How a Nanobody Meets an Hpt Domain Protein from Cryobacterium

What does a nanobody see when it settles on this target, an Hpt domain-containing protein from Cryobacterium? It sees mostly the sides of helices: leucines, a phenylalanine and a methionine form greasy patches, with arginines, aspartates and small polar residues between them. Hpt domains are best known for passing phosphoryl groups along bacterial signalling chains. Both the complexes and the binding outcomes discussed here are computed from models, not measured.

Target sequence: MTREEGAHLEQAALRDLDEQLGGDSVPQQRFVGDFVALWGVRTERLERALDHAHLHDADVVLLSIRSTSRMLGAVRLEAEAALMHRAVLRGDVSVARAHLPRLCSLGTEACRDLKAHFSL
Starting nanobody: QVQLQESGGGLVQPGGSLRLSCAASGSIFFLSIMGWYRQTPGNQRELVATILDEDFPTYADSLKGRFTISRENAENTVYLQMNSLKPEDTAIYYCKYLILGFAFDADDYWGQGTQVTVSS

Co-folded model of the target and the binder:
Amino acid sequence: MTREEGAHLEQAALRDLDEQLGGDSVPQQRFVGDFVALWGVRTERLERALDHAHLHDADVVLLSIRSTSRMLGAVRLEAEAALMHRAVLRGDVSVARAHLPRLCSLGTEACRDLKAHFSL
Amino acid sequence: QVQLQESGGGLVQPGGSLRLSCAASGSIFFLSIMGWYRQTPGNQRELVATILDEDFPTYADSLKGRFTISRENAENTVYLQMNSLKPEDTAIYYCKYLILGFAFDADDYWGQGTQVTVSS
Repeated sequence: MTREEGAHLEQAALRDLDEQLGGDSVPQQRFVGDFVALWGVRTERLERALDHAHLHDADVVLLSIRSTSRMLGAVRLEAEAALMHRAVLRGDVSVARAHLPRLCSLGTEACRDLKAHFSL
Repeated sequence: QVQLQESGGGLVQPGGSLRLSCAASGSIFFLSIMGWYRQTPGNQRELVATILDEDFPTYADSLKGRFTISRENAENTVYLQMNSLKPEDTAIYYCKYLILGFAFDADDYWGQGTQVTVSS
């Protein structure tokens, strides 16, 4: 039983990721390391894209966050990114932007959990 | 540096099925998202489905249950199985390839599009 829904990474998802990458933990660690290392750059790029209504760039970043969050089992981060992504696809910049603080908070928590889990 | 070759579009009756495919070639990266967007005249491209690797699909909410995305990494090919087609599914369907794991998620690639027409 877990009471930390959304902020914690599902251990089953991490095991599934390892199996889908061929059972070798090296690709999983590299993937996780890239997620953590790129989080700040991705959020900065996303914020700039929304500030300038560059919806193509916003689509790219949100698709990346959405997909990688799902792969890592970061359920609440993925859900927030999905809401934001749907707004971007509709061209609704103001709605998308309203999600940014929560997205950033959830992503920072996910990065901390990943660092602790993989001793980064 | 990535080329995308789409196929499988065409004319189909309502309730029918089509299977789209998109093969990627060129500078293929170990972590990438492939998928499909569609576009009708006068509208922005909308997400249909994407897949990270072979096992992490994402679908537009309105299309749940009718479309299935799959991917064969050995062939660098993504597929969209479209069932129970309706006239409102008429659109140009575009394949997308997005590279992950770089400092910037700047490199996405699009196919030329394949027309799907659903008419009675």

Residues are numbered sequentially along each chain. On the target, Leu17, Leu21, Phe31, Leu38, Leu63 and Met71 supply much of the grease, while Asp34, Asp59, Arg42, Arg45, Arg66 and Arg70 supply charge. The starting nanobody is the first incumbent, and its model does not settle on one trustworthy way of sitting on the target. Each mutant below is built from the incumbent of its moment.

What happens if the second binding loop, CDR2, takes T58V while the third, CDR3, takes L98E? The incumbent's pose is too uncertain to say what Thr58 or Leu98 touches. Predicted affinity falls, and the incumbent stays. The new pose is no clearer, so the contacts explain nothing; a charge replacing grease at 98 is one plausible cost.

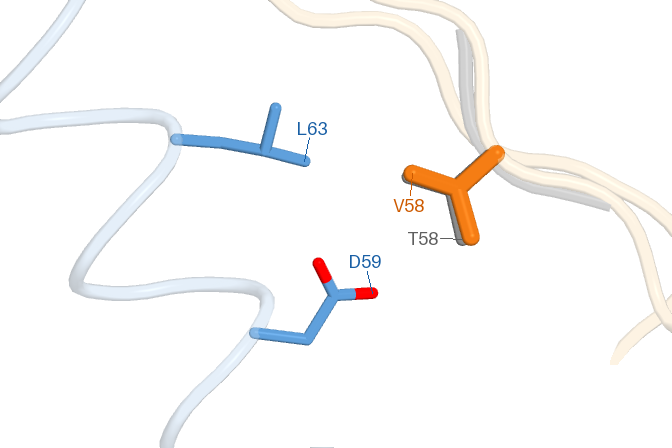
T58V, with the old side chain gray, the new one orange and the target's Asp59 and Leu63 blue. These views use one predicted model apiece and draw its polar contacts as dashes; the text follows the consensus of the predictions, so the two can differ.

Suppose Leu98 is trimmed instead of charged: L98A, joined by D53N in CDR2. Again, no reliable contacts can be assigned to the old residues. Is less bulk easier to accept? The model says no: predicted affinity falls and the incumbent is kept. The pose remains unsettled, though alanine does offer less greasy surface than leucine.

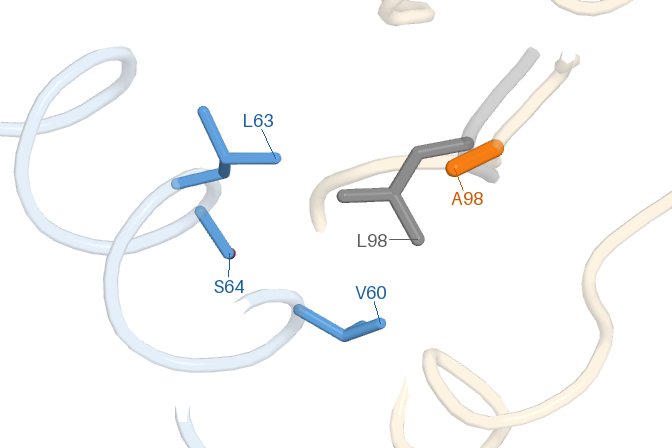
L98A, shown with target residues Val60, Leu63 and Ser64.

Then would more bulk help? The next mutant carries L98W and, two residues along CDR3, L100E, with the old contacts still unknown. This too lowers predicted affinity, so the incumbent survives. No dependable new contacts appear, and the pair cannot be separated, but an acid at 100 may be poorly suited to a partly greasy surface.

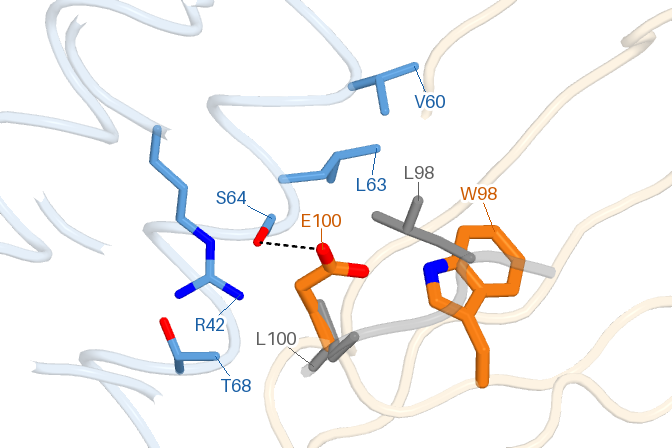
L98W and L100E, shown with target residues Arg42, Val60, Leu63, Ser64 and Thr68.

Now turn to the tip of CDR2, which is crowded with acids. What do D55S and F56Y do together, given that neither old residue has a contact we can trust? Predicted affinity rises, and this mutant becomes the incumbent. Tyr56 now hydrogen-bonds to target Gln20 and packs against Gln20, Arg70 and Met71, while Ser55 only grazes Gln20. Tyrosine's mix of ring and hydroxyl probably suits this mixed patch.

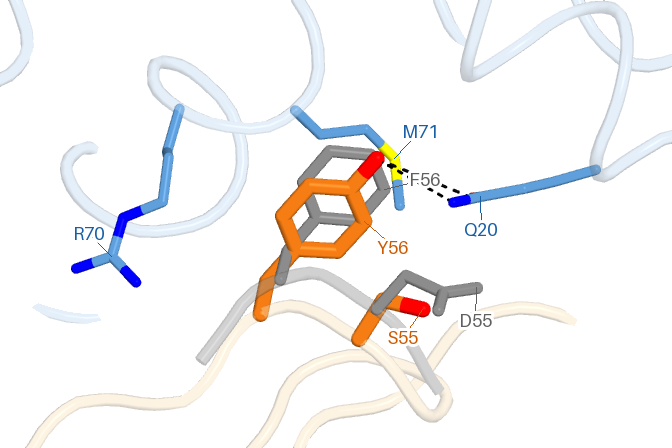
D55S and F56Y, shown with target residues Gln20, Arg70 and Met71.

With a pose to read, consider I33V in CDR1 and D53S in CDR2. Ile33 packs on target Leu63; Asp53 has light contact with Gln20 and Met71. Can both side chains shrink? They can: predicted affinity rises again, and the incumbent changes. Val33 keeps Leu63, and Ser53 has no lasting contact. Elsewhere Leu98 gains Leu63 and Ser64, and Leu100 gains Ser67, while Tyr56 loses its hydrogen bond to Gln20 and its packing on Met71, and Pro57 loses a backbone hydrogen bond to Arg70. Removing an acid with no basic partner may help.

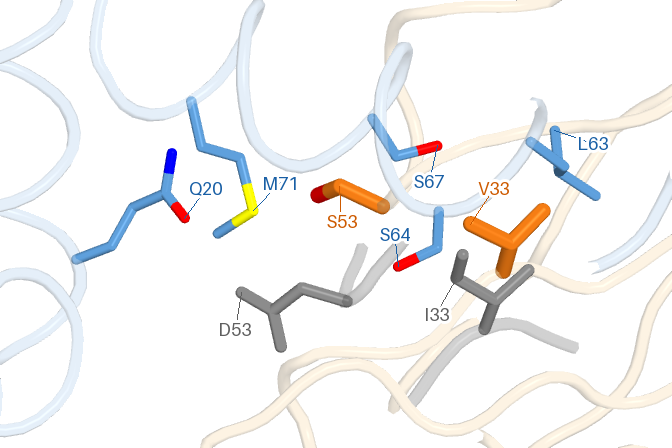
I33V and D53S, shown with target residues Gln20, Leu63, Ser64, Ser67 and Met71.

What if CDR3 turns acidic, through K96E and L100D? In the incumbent, Lys96 forms a salt bridge with target Asp59, and Leu100 packs on Ser64, Ser67 and Thr68. Predicted affinity drops sharply, and the incumbent stands. The confident pose disappears altogether. Glu96 would set a negative charge against Asp59 where a positive one had been, which is a likely part of the trouble.

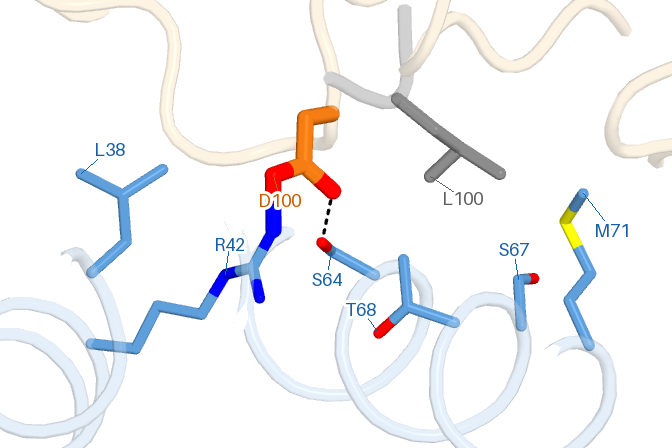
L100D, shown with target residues Leu38, Arg42, Ser64, Ser67, Thr68 and Met71.

Further along CDR3, Phe102 packs on target Asp34, and Ala106 lightly meets Arg45 and Val60. How do F102L and A106T fare? Predicted affinity falls, leaving the incumbent in place. Leu102 has only slight contact with Asp34 and Leu38, whereas Thr106 gains a backbone hydrogen bond to Arg45. That new bond evidently does not make up the difference; the smaller side chain at 102 may be part of the loss.

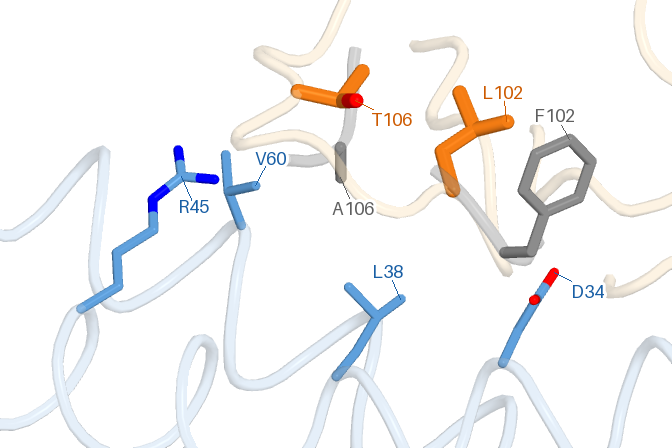
F102L and A106T, shown with target residues Asp34, Leu38, Arg45 and Val60.

Back in CDR2, Thr50 packs on target Leu63, and Leu52 packs on Ser67, Arg70 and Met71. Do T50W and L52H make a better pair? Predicted affinity goes down, so neither mutation is carried forward. Trp50 actually reaches more of the target, packing on Leu63, Arg66 and Ser67, and the binder's Asp105 now packs on Arg45. But His52 keeps only Met71, perhaps because a polar ring is a poor stand-in for leucine there.

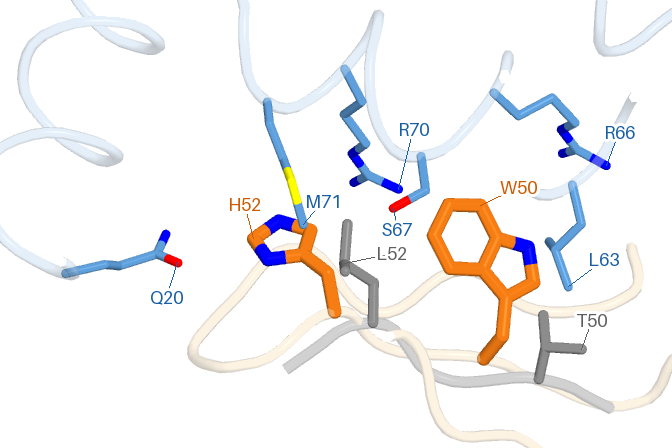
T50W and L52H, shown with target residues Gln20, Leu63, Arg66, Ser67, Arg70 and Met71.

Could Leu52 be dispensed with? The next mutant pairs L52G with F104Y in CDR3. Leu52 still covers Ser67, Arg70 and Met71, while Phe104 makes slight contact with Arg42. The answer is a steep fall in predicted affinity, and the incumbent remains. No trustworthy pose is left. Glycine has no side chain with which to fill leucine's place, though F104Y may share the blame.

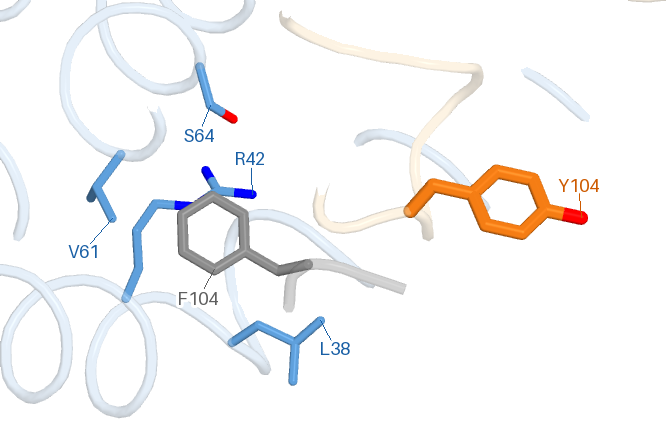
F104Y, laid onto the earlier design's pose, with target residues Leu38, Arg42, Val61 and Ser64.

Return to positions 102 and 106, this time with F102H and A106P. The starting contacts are the same: Phe102 on target Asp34, and Ala106 lightly on Arg45 and Val60. Does this pair behave like the leucine and threonine pair? It does not: predicted affinity rises, and we have a new incumbent. His102 only brushes Asp34, and Pro106 packs on Ser64. Histidine can carry positive charge, which might suit an aspartate, but the modest contacts do not fully explain the gain.

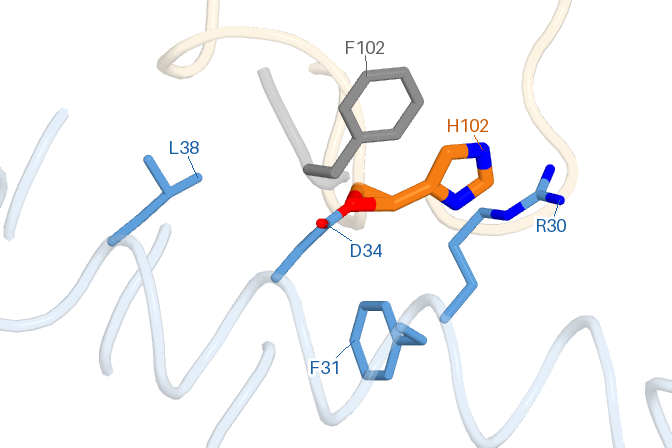
F102H, shown with target residues Arg30, Phe31, Asp34 and Leu38.

If Leu100 is well placed on Ser64, Ser67 and Thr68, would a larger greasy residue be better still? Try L100F with A103G, where Ala103 has slight contact with target Asp34 and Leu38. Predicted affinity collapses, and the incumbent holds. The pose is lost as well. The added bulk of phenylalanine may not fit, although this mutant alone cannot clear A103G.

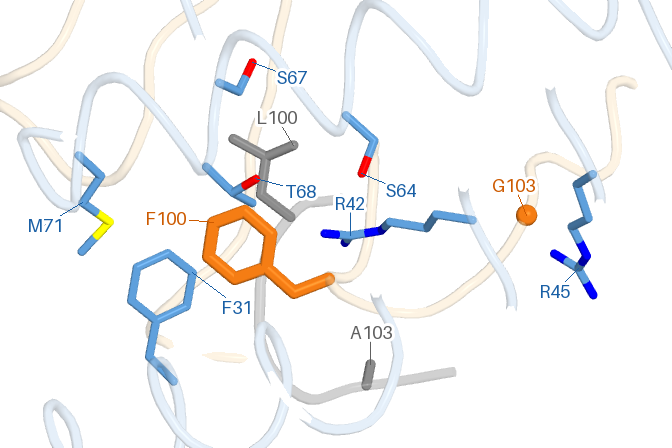
L100F and A103G, shown with target residues Phe31, Arg42, Arg45, Ser64, Ser67, Thr68 and Met71.

So let A103G return with a different partner, E54S in CDR2. Glu54 has no steady target contact; Ala103 still lightly meets Asp34 and Leu38. What now? Predicted affinity rises, and the pair enters the incumbent. Backbone hydrogen bonds form from Ser54 to Gln20, from Gly103 to Asp34 and from Phe104 to Arg42. Leu31 now packs on Leu21, and Leu100 on Met71, although binder Asp61 loses its salt bridge with Arg86. Shedding an unpartnered acid may contribute, but the two mutations' shares remain unknown.

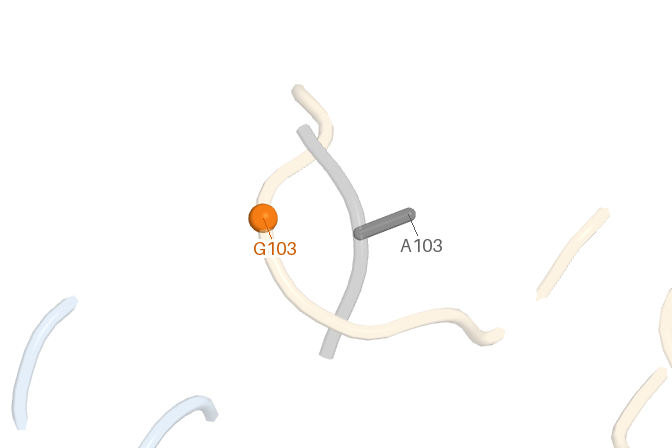
A103G, drawn without target residues because none lies close enough.

How much does the greasy edge of the interface matter? Phe30 in CDR1 packs on target Leu21, and Leu52 again covers Ser67, Arg70 and Met71. Replace them through F30R and L52T. Predicted affinity plunges, and the incumbent is unchanged. With no confident pose there are no new contacts to read, but both mutations exchange grease for polarity, a likely handicap beside Leu21 and Met71.

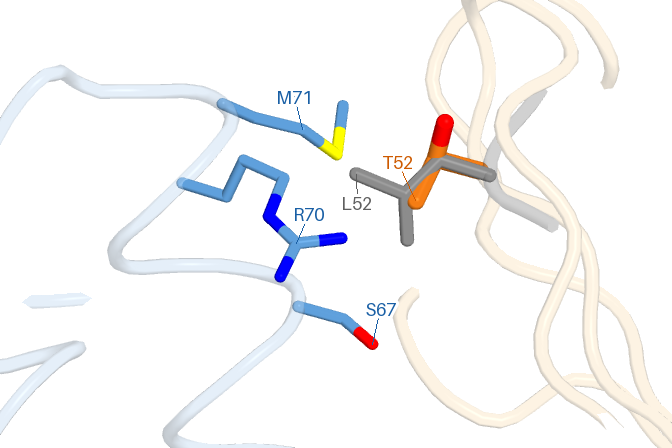
L52T, shown with target residues Ser67, Arg70 and Met71.

What if an acid goes back into the CDR2 tip as S54D, while CDR3 takes H102Y? Ser54 holds Gln20 through its backbone, and His102 brushes Asp34. Predicted affinity falls a long way, and the incumbent keeps its place. Asp54 has no steady contact, and Tyr102 packs on Phe31 instead. Leu100 loses Met71, and framework Trp110 loses His56. An acid without a partner is again a plausible burden, but Tyr102 may be as much to blame.

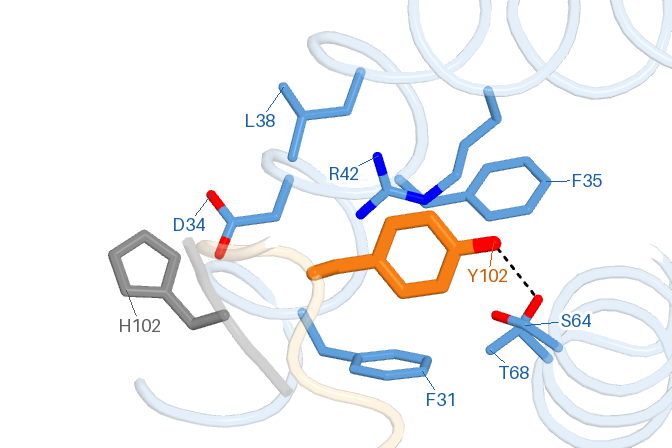
H102Y, shown with target residues Phe31, Asp34, Phe35, Leu38, Arg42, Ser64 and Thr68.

Can a new salt bridge pay for lost packing? Thr58 lightly touches target Arg66, while Pro106 packs on Arg42 and Ser64 and makes a backbone hydrogen bond to Arg45. The mutations are T58E and P106Q. Predicted affinity hardly moves, and the incumbent is retained. Glu58 does pair with Arg66, but sits near the like charge of Glu78. Gln106 has no steady contact. Tyr56 gains a hydrogen bond to Asp16, while Gly103 and Phe104 lose their backbone bonds to Asp34 and Arg42. Gains and losses may roughly cancel.

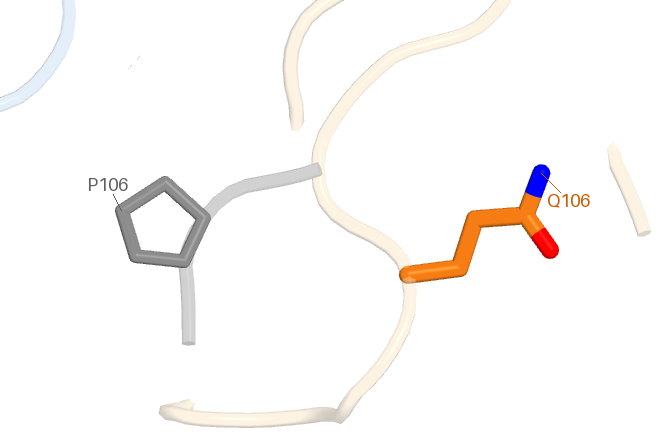
P106Q, with the old binder laid onto the new pose and no target residue close enough to draw.

Both residues in the next mutant stay greasy: L31V in CDR1 and L52F in CDR2. Leu31 packs on target Leu21 and Phe31; Leu52 on Ser67, Arg70 and Met71. Is greasiness enough? Apparently not, for predicted affinity falls steeply and the incumbent stays. Val31 keeps only Phe31, and Phe52 shifts to Phe31 and Met71. Val33 loses Leu63, Leu100 loses Met71, and Gly103 loses its backbone bond to Asp34. Size seems to matter as well as grease.

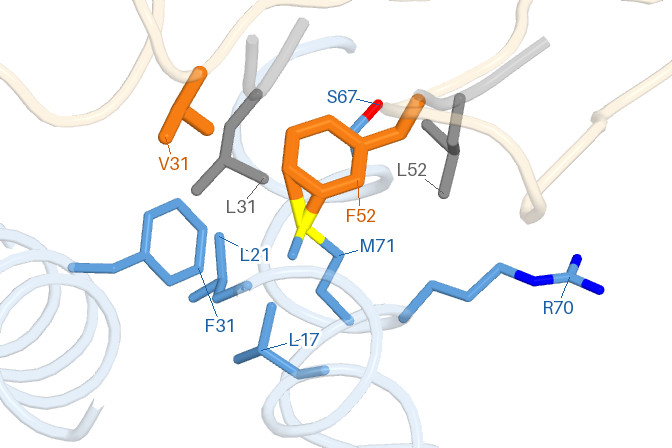
L31V and L52F, shown with target residues Leu17, Leu21, Phe31, Ser67, Arg70 and Met71.

Finally for position 100, does phenylalanine do better when 103 is alanine? The mutant carries L100F and G103A. Leu100 packs on Ser64, Ser67, Thr68 and Met71, and Gly103 holds Asp34 through its backbone. Predicted affinity again falls severely, and the incumbent remains. Phe100 packs on Phe31, Ser67, Thr68 and Met71, Ala103 keeps the bond to Asp34, and Leu31 loses Leu21. Since Phe100 fares badly with either glycine or alanine at 103, its bulk is the likelier problem.

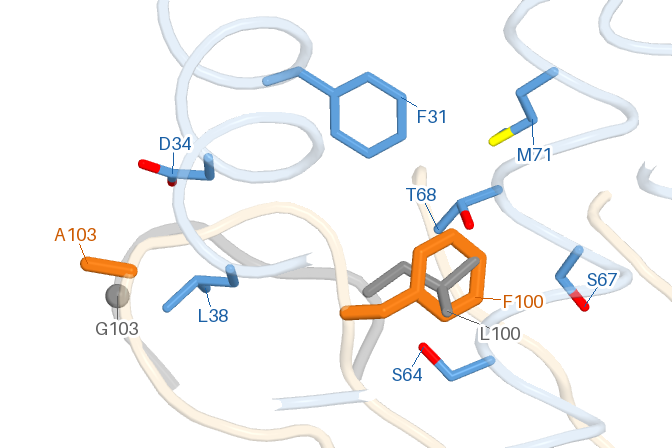
L100F and G103A, shown with target residues Phe31, Asp34, Leu38, Ser64, Ser67, Thr68 and Met71.

Which design leads overall? It is the incumbent formed by E54S and A103G, on top of the earlier gains. Its predicted affinity is far above the starting nanobody's, and its modelled pose is confident.

Best design: QVQLQESGGGLVQPGGSLRLSCAASGSIFFLSVMGWYRQTPGNQRELVATILSSSYPTYADSLKGRFTISRENAENTVYLQMNSLKPEDTAIYYCKYLILGHGFDPDDYWGQGTQVTVSS

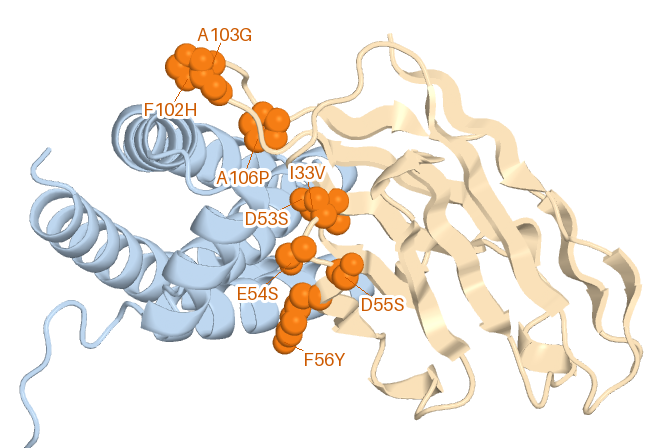
The whole final complex, with the target pale blue, the binder pale orange and the side chains that differ from the start as orange spheres.

What, then, does this target want from a binder? The predictions favor medium-sized greasy side chains at the center. Leu100 is the clearest case: acids and phenylalanine there all accompany losses. Leu52 covers Ser67, Arg70 and Met71, and histidine, glycine, threonine and phenylalanine all come with losses, though always beside a second mutation. Leu98 suits Leu63 and Ser64; glutamate, alanine and tryptophan do no better. Phe30, Leu31 and Val33 extend the grease toward Leu21, Phe31 and Leu63. Lys96 belongs opposite Asp59, where a positive charge makes sense and a negative one does not. In the CDR2 tip, small serines at 53, 54 and 55 appear in improved designs, with Tyr56 beside them packing on Arg70. His102 and Gly103 also appear in improved designs, but their separate value is unproven. Positions 58 and 106 look more negotiable, at least when changed together. What the predictions warn against is acid in the greasy center or without a partner, and extra bulk where leucine already fits.